# Nanobody variants against a putative gamma-glutamylcyclotransferase

The binder covered a surface of helices, loops and short stretches of strand on a putative gamma-glutamylcyclotransferase from Acetobacteraceae. Several arginines lay across this surface, among leucine, proline and tyrosine side chains and a few acidic groups. All structures described here, like all gains, losses and ties in binding, were computed rather than measured.

Target sequence: MLLFLYGTLLDPRVLVRQSGEPALPRRLRPARLPGYARVALRGTPYPTLVARPGTVTEGALLRAGSAAYARLAAYEGADYRLVPVRVQTGRGPMRARAWMAPRWRTG

Starting nanobody (VHH, 120 residues): QLQLVETGGGLVKPGGSLRLSCVVSGFIFDDYQMAWVRQAPGKELEWVSDIIPSIGIKYYADSVKGRFTISTDNAKNTLYLQMSSLKPEDTAVYYCARFEEDKKRGSAYWGQGTQVTVSS

Structure prediction before any mutation:
């Protein structure tokens, strides 16, 4: 599973603890997500993405195995769903998925 | 014990600048994602900026991008928000926050806040 991370999972301590895999932080690779803006859930500092032409969100790509993915999905919880996205990398465009909260929870 | 103490607020004219500071104690500063959030009178809490110190990634709300800069000084256990080109709509209490590792709680540790007032 190729994941685009832009929030708390970019913190290596959180990523290790929530995935159960100490090696994952070294596998993070820089990436940019065009067409999405990073915004906060209403009343919290926690981020989500909203579609917004002309914007770009900086983040990282992570290839996660099934066990790590299952743990990360549990951490993200019911507030977030995986959405297919196209990211830009140093090696060109790639298809990934990003956790996003419903738009009505923003702003 | 965990403490977050914000300072540096005040009254400033539109177009002016301020630097907010948040001195932390009770945890290792480098390890935690930190944020600035603000609350204007009668409004909901608004996220302003965050930083992941271990990898240096910084994020800004669209309303402050290009005008505000988040940074850290690990030797002083201090988070900063350099604000420039201030506008009346930036008037708010500004809080320093640390993200919880278990975001299911929907909370963070907060400081007491520092008032920023932008008025002519």
């Amino acid at each position: 599973m190729l994941l685009f991370l832009y929030g708390t999972l970019l913190d290596p301590r959180v990523l290790v603890r929530q995935s159960g895999e100490p090696a994952l932080p070294r596998r993070l690779r820089p990436a940019r997500l065009p067409g999405y803006a990073r915004v906060a859930l209403r009343g919290t500092p926690y981020p989500t993405l909203v579609a917004r032409p002309g914007t770009v969100t900086e983040g990282a790509l992570l290839r996660a195995g099934s066990a790590a993915y299952a743990r990360l999905a549990a951490y993200e919880g019911a507030d977030y769903r995986l959405v297919p996205v196209r990211v830009q990398t140093g090696r060109g465009p790639m298809r990934a998925r990003a956790w996003m909260a419903p738009r009505w929870r923003t702003g | 014990q965990l403490q977050l103490v914000e300072t540096g607020g005040g009254l400033v004219k539109p177009g002016g600048s301020l630097r907010l500071s948040c001195v932390v104690s009770g945890f290792i500063f480098d390890d935690y994602q930190m944020a600035w959030v603000r609350q204007a009178p009668g409004k909901e809490l608004e996220w302003v900026s965050d930083i992941i110190p271990s990898i240096g990634i910084k994020y800004y709300a669209d309303s402050v991008k290009g005008r505000f800069t988040i940074s850290t000084d690990n030797a002083k256990n201090t988070l900063y928000l350099q604000m420039s080109s201030l506008k009346p709509e930036d008037t708010a209490v500004y809080y320093c926050a640390r993200f919880e590792e278990d975001k299911k709680r929907g909370s963070a540790y907060w400081g007491q806040g520092t008032q920023v007032t932008v008025s002519s």

Residues were numbered sequentially along each chain, not by an antibody scheme. Each round mutated the parent sequence, meaning the best design up to that point, and was compared with it.

## CDR2 and the surface around target Leu10 and Arg38

Round 1 tried p.Tyr59Asp in CDR2; binding to the target dropped sharply, per model. Binder Tyr59 had rested against target Leu10, Arg38 and Glu58 and hydrogen-bonded to the Glu58 backbone. The variant could not be placed reliably. Aspartate probably lacked the reach and surface of the ring, and its charge may have been unwelcome beside Glu58.

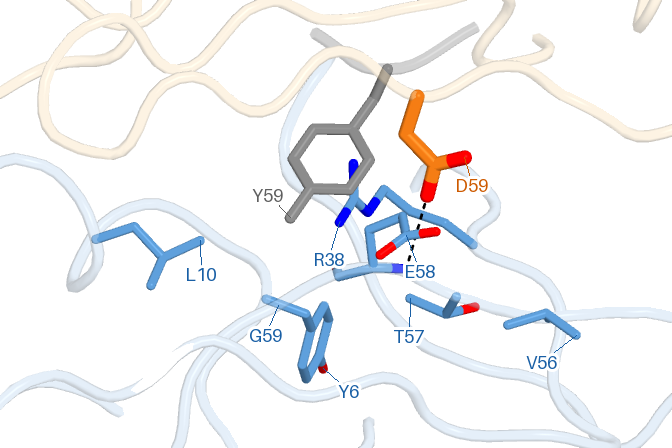
Close-up of p.Tyr59Asp, with the old side chain gray, the new one orange and target residues, including Leu10, Arg38 and Glu58, blue. Throughout, dashed lines are the polar contacts of just the one model drawn; the discussion ignores those that don't recur across predictions.

Following p.Tyr59Ala in round 2, the complex showed severely impaired predicted binding. No dependable pose emerged. Alanine removed the ring and hydroxyl without adding a charge, which suggested that losing the tyrosine's contacts was damaging in itself.

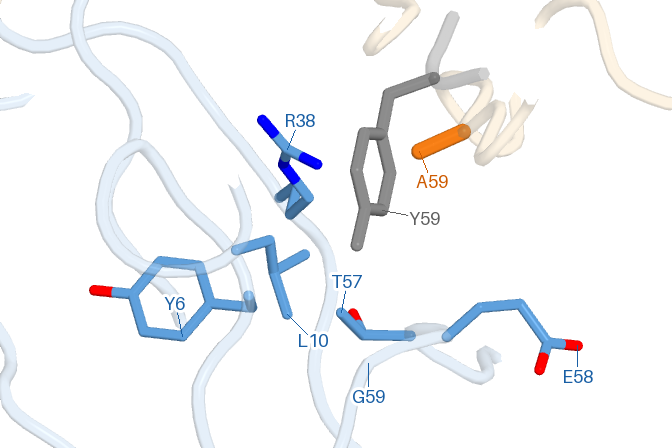
The p.Tyr59Ala site beside target Tyr6, Leu10, Arg38 and Glu58.

The change in round 3 was p.Asp50Ile in CDR2, and the computed verdict was neutral for binding. Binder Asp50 had formed a salt bridge with target Arg38, whereas isoleucine leaned on target Pro45 in a shifted pose. Binder Trp47 gained contact with target Gly43 and Thr44, and binder Ser54 hydrogen-bonded to target Asp11, but binder Glu44 and Leu45 let go of target Arg42 and Gly43. Gains and losses apparently balanced, and the parent sequence was retained.

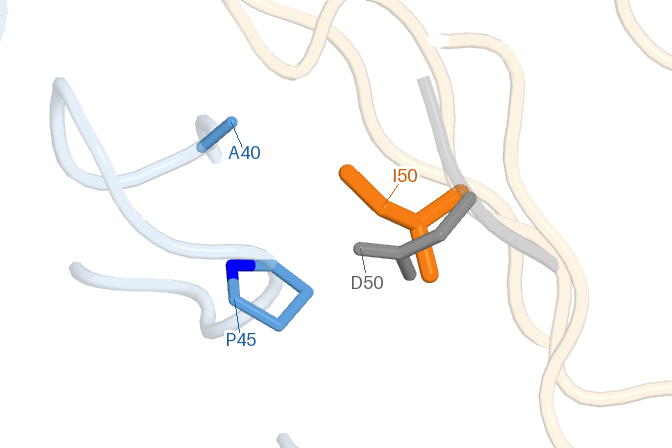
The p.Asp50Ile site with target Ala40 and Pro45, the old binder overlaid on the new pose.

With p.Ile52Glu and p.Gly106Phe in round 4, predicted binding came out far weaker than for the parent sequence. Ile52 in CDR2 had lain against target Leu10 and Asp11, while Gly106 in CDR3 had only grazed target Thr44 and Tyr46. The variant's placement was uncertain. An acid beside Asp11 or a bulky ring in place of glycine could each have been responsible.

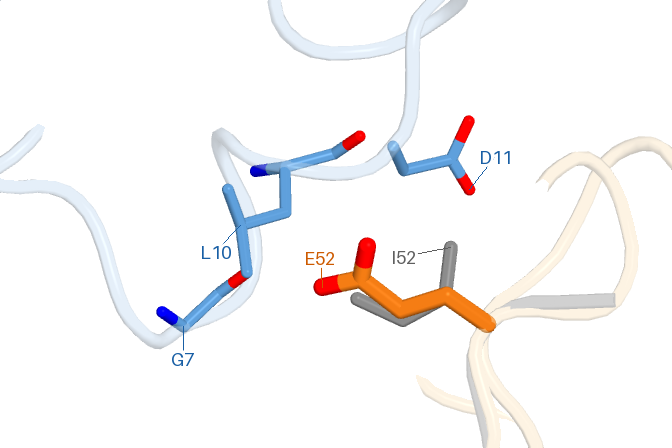
The p.Ile52Glu site with target Gly7, Leu10 and Asp11, the variant overlaid on the earlier pose.

Following p.Tyr59Gly in round 5, the nanobody was expected to bind much more weakly. It again lacked a trustworthy pose. Aspartate, alanine and glycine together implied that this CDR2 position needed a large side chain to cover the patch around target Arg38.

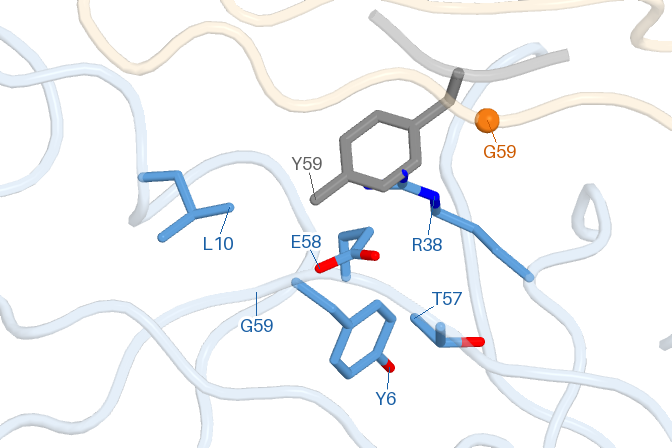
The p.Tyr59Gly site among target Leu10, Arg38, Thr57 and Glu58.

## CDR3 and the tip of CDR2

Round 6 combined p.Asp102Gly and p.Arg105His in CDR3, and predicted affinity was flagged as up. Neither old residue had held a steady contact; binder Gly102 now brushed target Gln18, and binder His105 brushed target Leu41, Tyr46 and Tyr80. Binder Gln33 traded its contact with target Thr8 for a backbone hydrogen bond to Asp11. Binder Ile57 and Glu101 settled against target Gly59 and Arg17, respectively, while binder Asp31 left target Arg13. The benefit may have come from this wider adjustment, and neither mutation could be credited alone. Both entered the parent sequence.

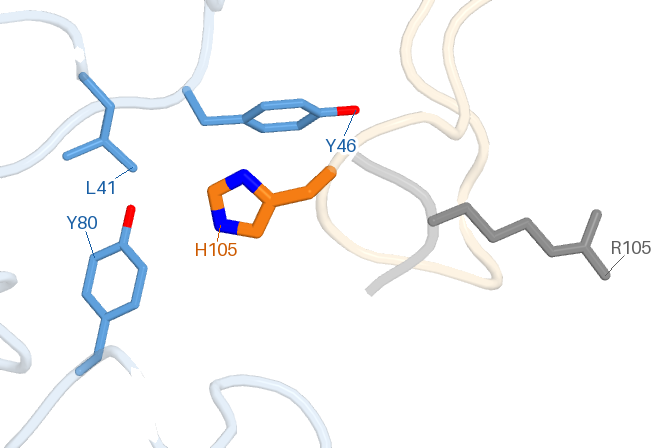
The p.Arg105His site with target Leu41, Tyr46 and Tyr80, the old binder overlaid on the new pose.

Round 7 tried p.Ile57Arg in CDR2; modelled binding dropped. Isoleucine had covered target Glu58 and Gly59, but arginine only skimmed target Leu10. Despite some added packing elsewhere, binder Tyr32 and Gln33 lost their hydrogen bonds to the target. A long, charged side chain seemed a poor substitute for compact packing against this strand.

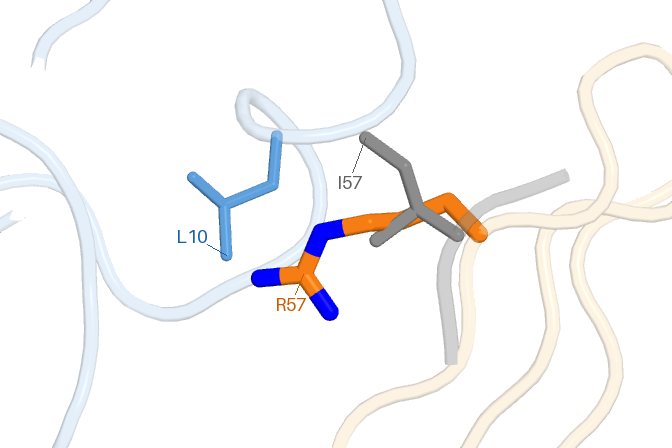
The p.Ile57Arg site with target Leu10, the old binder overlaid on the new pose.

Following p.Glu101Leu and p.His105Met in round 8, the complex showed greatly impaired computed binding. In CDR3, Glu101 had lain along target Arg17, and His105 had made only light contacts. No reliable pose was found. Removing an acid near the target's arginine-bearing helix was a plausible cost, though inseparable from the effect of the methionine.

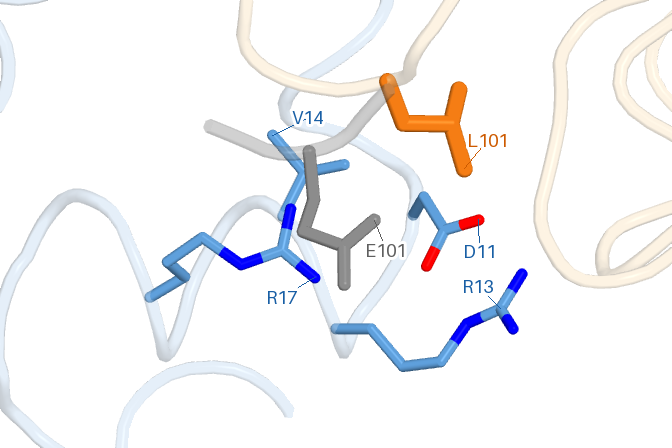
The p.Glu101Leu site beside target Asp11, Arg13, Val14 and Arg17.

In round 9 the change was p.Ser54Met in CDR2, and the predicted verdict was strongly destabilizing for binding. Both side chains touched target Pro12, and the only contact lost was the backbone hydrogen bond from binder Gln33 to target Asp11. The contacts did not explain so large a drop.

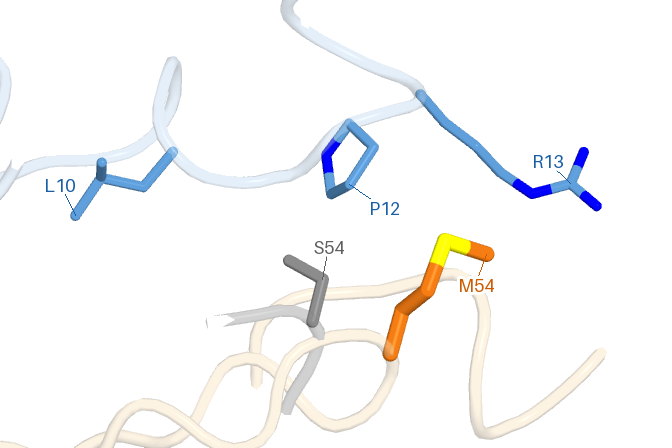
The p.Ser54Met site beside target Leu10, Pro12 and Arg13.

With p.Ile57His in round 10, modelled binding came out far weaker than for the parent sequence. The variant had no credible pose. As with arginine, a more polar residue had replaced the isoleucine over target Glu58 and Gly59, consistent with a preference for an aliphatic side chain there.

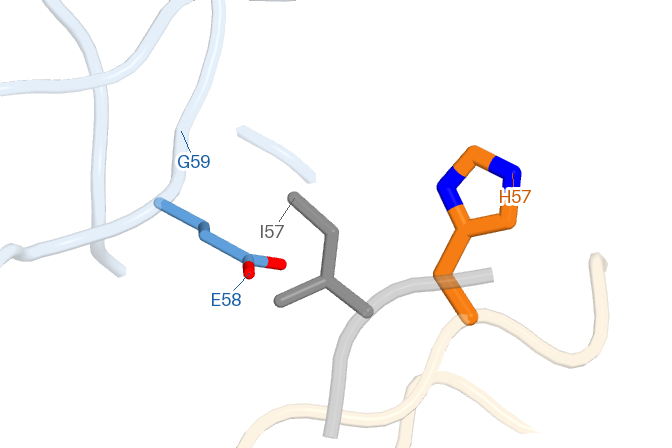
The p.Ile57His site next to target Glu58 and Gly59.

Following p.Asp50Ala and p.Ile55Leu in round 11, the nanobody was predicted to bind much more weakly. These CDR2 positions had supplied the salt bridge to target Arg38 and a nonpolar contact with target Leu10. Alanine could not form the bridge, and leucine's different branching may have altered the fit, but the pose was unresolved and neither mutation was tested alone.

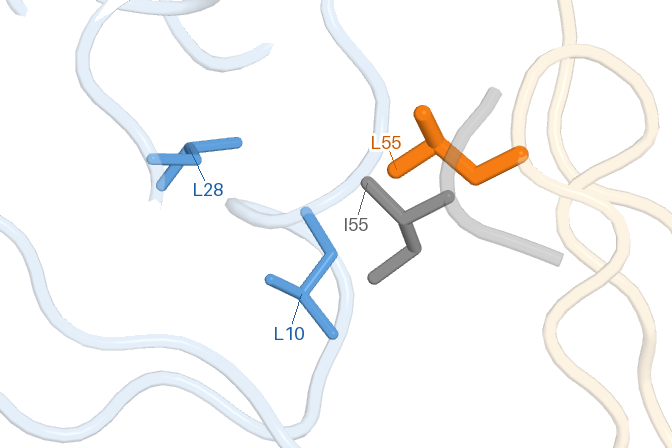
The p.Ile55Leu site with target Leu10 and Leu28, the variant overlaid on the earlier pose.

## Facing target Arg13, Arg17 and Arg38

Round 12 introduced p.Tyr32Lys in CDR1, and computed affinity was flagged as down. Tyrosine had lain against target Arg13 and hydrogen-bonded to it. Lysine instead put a positive charge near target Arg17, making repulsion a likely cause. Framework contacts also changed, with binder Val37 gaining target Pro45 as binder Trp47 lost it.

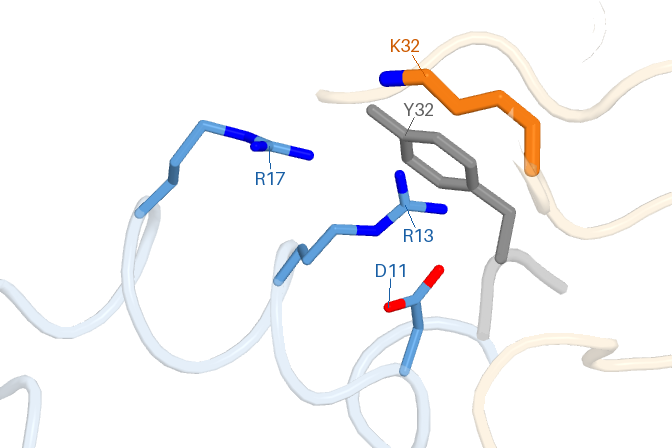
The p.Tyr32Lys site near target Asp11, Arg13 and Arg17.

Round 13 tried p.Asp50Thr; binding fell, per model. The salt bridge to target Arg38 disappeared, and threonine found no lasting partner. In CDR1, Asp31 replaced Tyr32 at target Arg13, and Gln33 moved from target Asp11 to Thr8. Unlike isoleucine earlier, threonine seemed to offer nothing in exchange for the bridge.

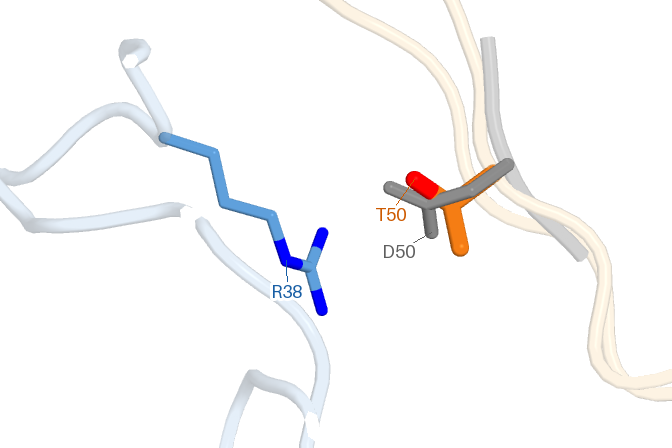
The p.Asp50Thr site opposite target Arg38.

Following p.Asp50Tyr in round 14, the complex showed impaired predicted binding. Tyrosine reached the backbone of target Gly7 with a hydrogen bond, while binder Tyr32 again left target Arg13 and binder Gln33 shifted to target Thr8. The new bond apparently did not make up for the charge pair with Arg38.

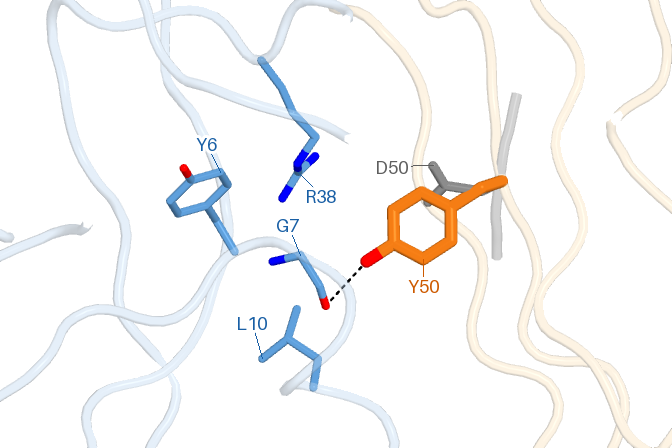
The p.Asp50Tyr site among target Tyr6, Gly7, Leu10 and Arg38.

## CDR3 and the target's tyrosine cluster

The changes in round 15 were p.Glu101Met and p.Lys104Arg, and the computed verdict was strongly destabilizing for binding. Binder Glu101 had contacted target Arg17, while binder Lys104 had run along target Tyr75 and Tyr80 and paired with Glu76. The variant could not be positioned with confidence. Arginine kept the charge, but its broad tip may have fitted poorly. Alternatively, the loss of Glu101, shared with round 8, may have been the cost.

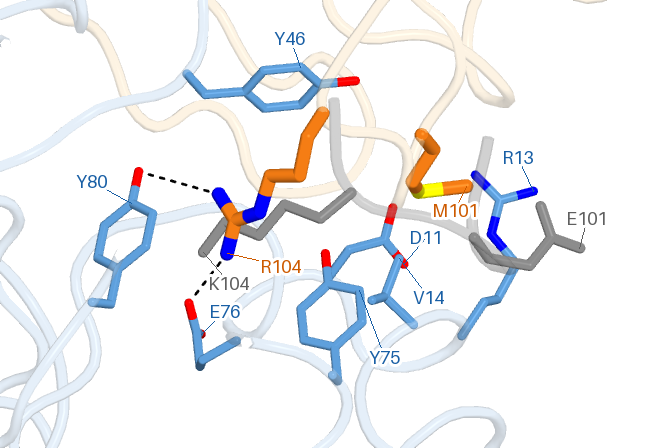
The p.Lys104Arg and p.Glu101Met sites with target residues including Arg13, Tyr75, Glu76 and Tyr80.

With p.His105Tyr in round 16, predicted binding came out weaker than for the parent sequence. Where histidine had made glancing contacts, the larger ring pressed against the target's Leu41, Asp79 and Arg105. Binder Tyr59 gained target Leu10, but binder Tyr32 and Ile57 lost their packing against target Arg13 and Gly59. Extra bulk in CDR3 may have compromised the seating of the other loops.

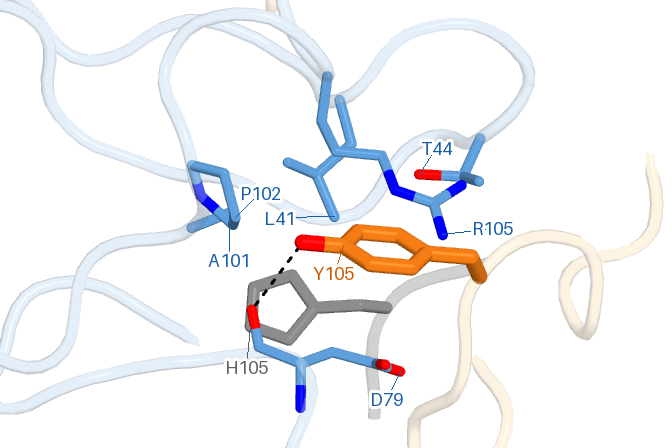
The p.His105Tyr site with target Leu41, Asp79 and Arg105, the old binder overlaid on the new pose.

## CDR1 and CDR2 along the target's N-terminal segment

Following p.Phe29Leu in round 17, the nanobody was predicted to bind more strongly. Neither residue at this CDR1 position kept contact with the target, so the effect was presumably indirect, perhaps through loop shape. Binder Asp31 regained its salt bridge with target Arg13 and binder Leu45 met target Gly43, while binder Tyr32 and Gln33 lost their hydrogen bonds. A similar CDR1 exchange had accompanied a drop in round 13, so it did not by itself explain the gain. The mutation was carried forward.

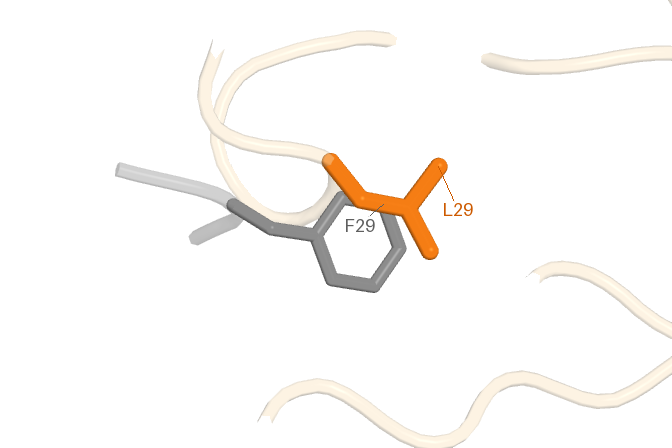
The p.Phe29Leu site, with no target residue close enough to be drawn.

Round 18 introduced p.Tyr59Trp, and modelled affinity was flagged as roughly flat. Tryptophan preserved the contact with target Arg38 and the hydrogen bond to the Glu58 backbone, while its other packing moved from Glu58 to target Tyr6 and Leu10. Set against the three small replacements, this suggested that a large aromatic hydrogen-bond donor was what mattered. The parent sequence kept tyrosine.

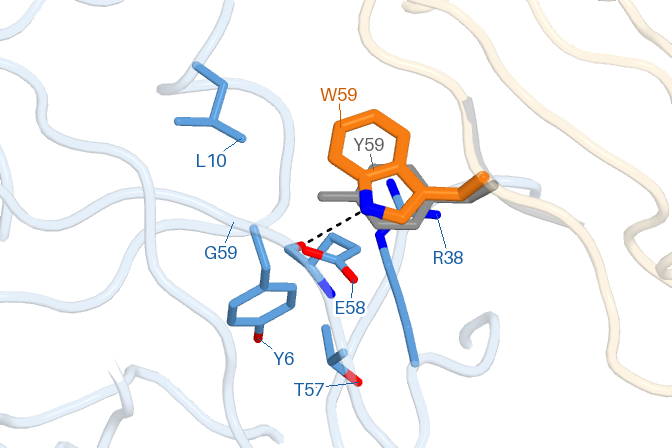
The p.Tyr59Trp site among target Tyr6, Leu10, Arg38 and Glu58.

Round 19 tried p.Tyr32Leu; binding rose sharply, per model. In this parent sequence, Tyr32 had only grazed target Asp11, whereas leucine nestled against target Pro12 and Arg13. Binder Gln33 regained its backbone hydrogen bond to target Asp11 and rested against it, although binder Asp31 lost its salt bridge. Leucine probably suited the proline ring and the aliphatic stem of arginine, without the charge that lysine had brought. The mutation was kept.

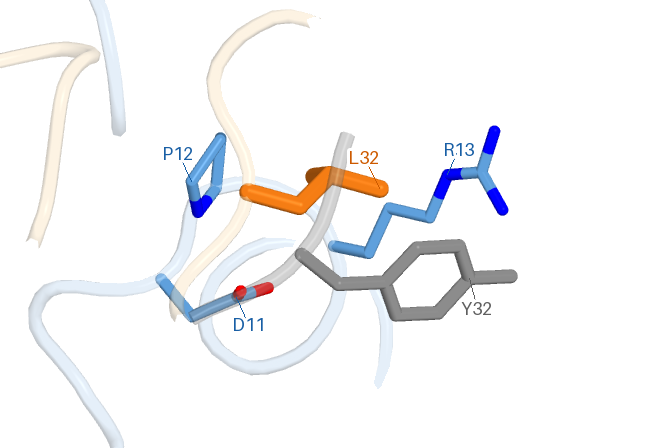
The p.Tyr32Leu site with target Asp11, Pro12 and Arg13, the old binder overlaid on the new pose.

## The interface as a whole

The best design carried p.Phe29Leu, p.Tyr32Leu, p.Asp102Gly and p.Arg105His. Its predicted binding was far better than that of the start, and its interface was modelled with confidence.

Final sequence: QLQLVETGGGLVKPGGSLRLSCVVSGFILDDLQMAWVRQAPGKELEWVSDIIPSIGIKYYADSVKGRFTISTDNAKNTLYLQMSSLKPEDTAVYYCARFEEGKKHGSAYWGQGTQVTVSS

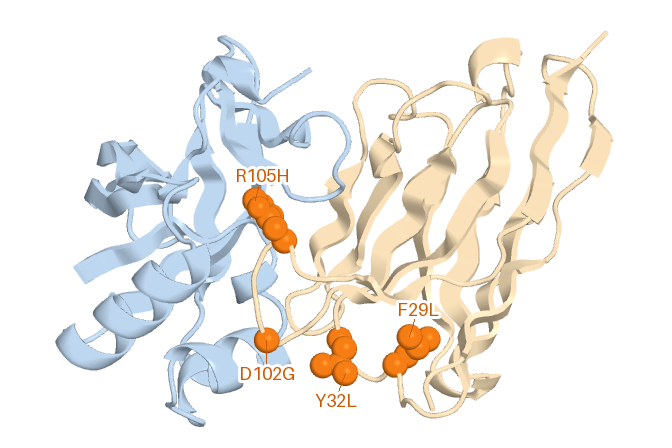
The whole final complex, with the target pale blue, the binder pale orange and side chains that differ from the start as orange spheres.

The predictions favored a CDR2 that covered target Leu10, Arg38 and Glu58, with tyrosine or tryptophan at binder position 59, isoleucine at 57 and the small serine at 54. Binder Ile52 and Ile55 also met target Leu10, though they were changed only in double mutants. Aspartate at position 50 paired with target Arg38, and only isoleucine, in a shifted pose of the starting design, matched it. In CDR1, leucine was favored at position 32, against target Pro12 and Arg13, and at 29, outside the contact surface.

In CDR3, the favored arrangement placed binder Phe99 on target Thr8, Pro45 and Tyr46, binder Glu101 beside the arginine-bearing helix, and binder Lys104 among the target's tyrosines, paired with Glu76. Binder Gly102 and His105, favored as a pair, made backbone hydrogen bonds to target Gln18 and Tyr46. The predictions argued against small residues at binder position 59, arginine or histidine at 57, positive charge at 32, threonine or tyrosine at 50, and added bulk at Ser54 or His105.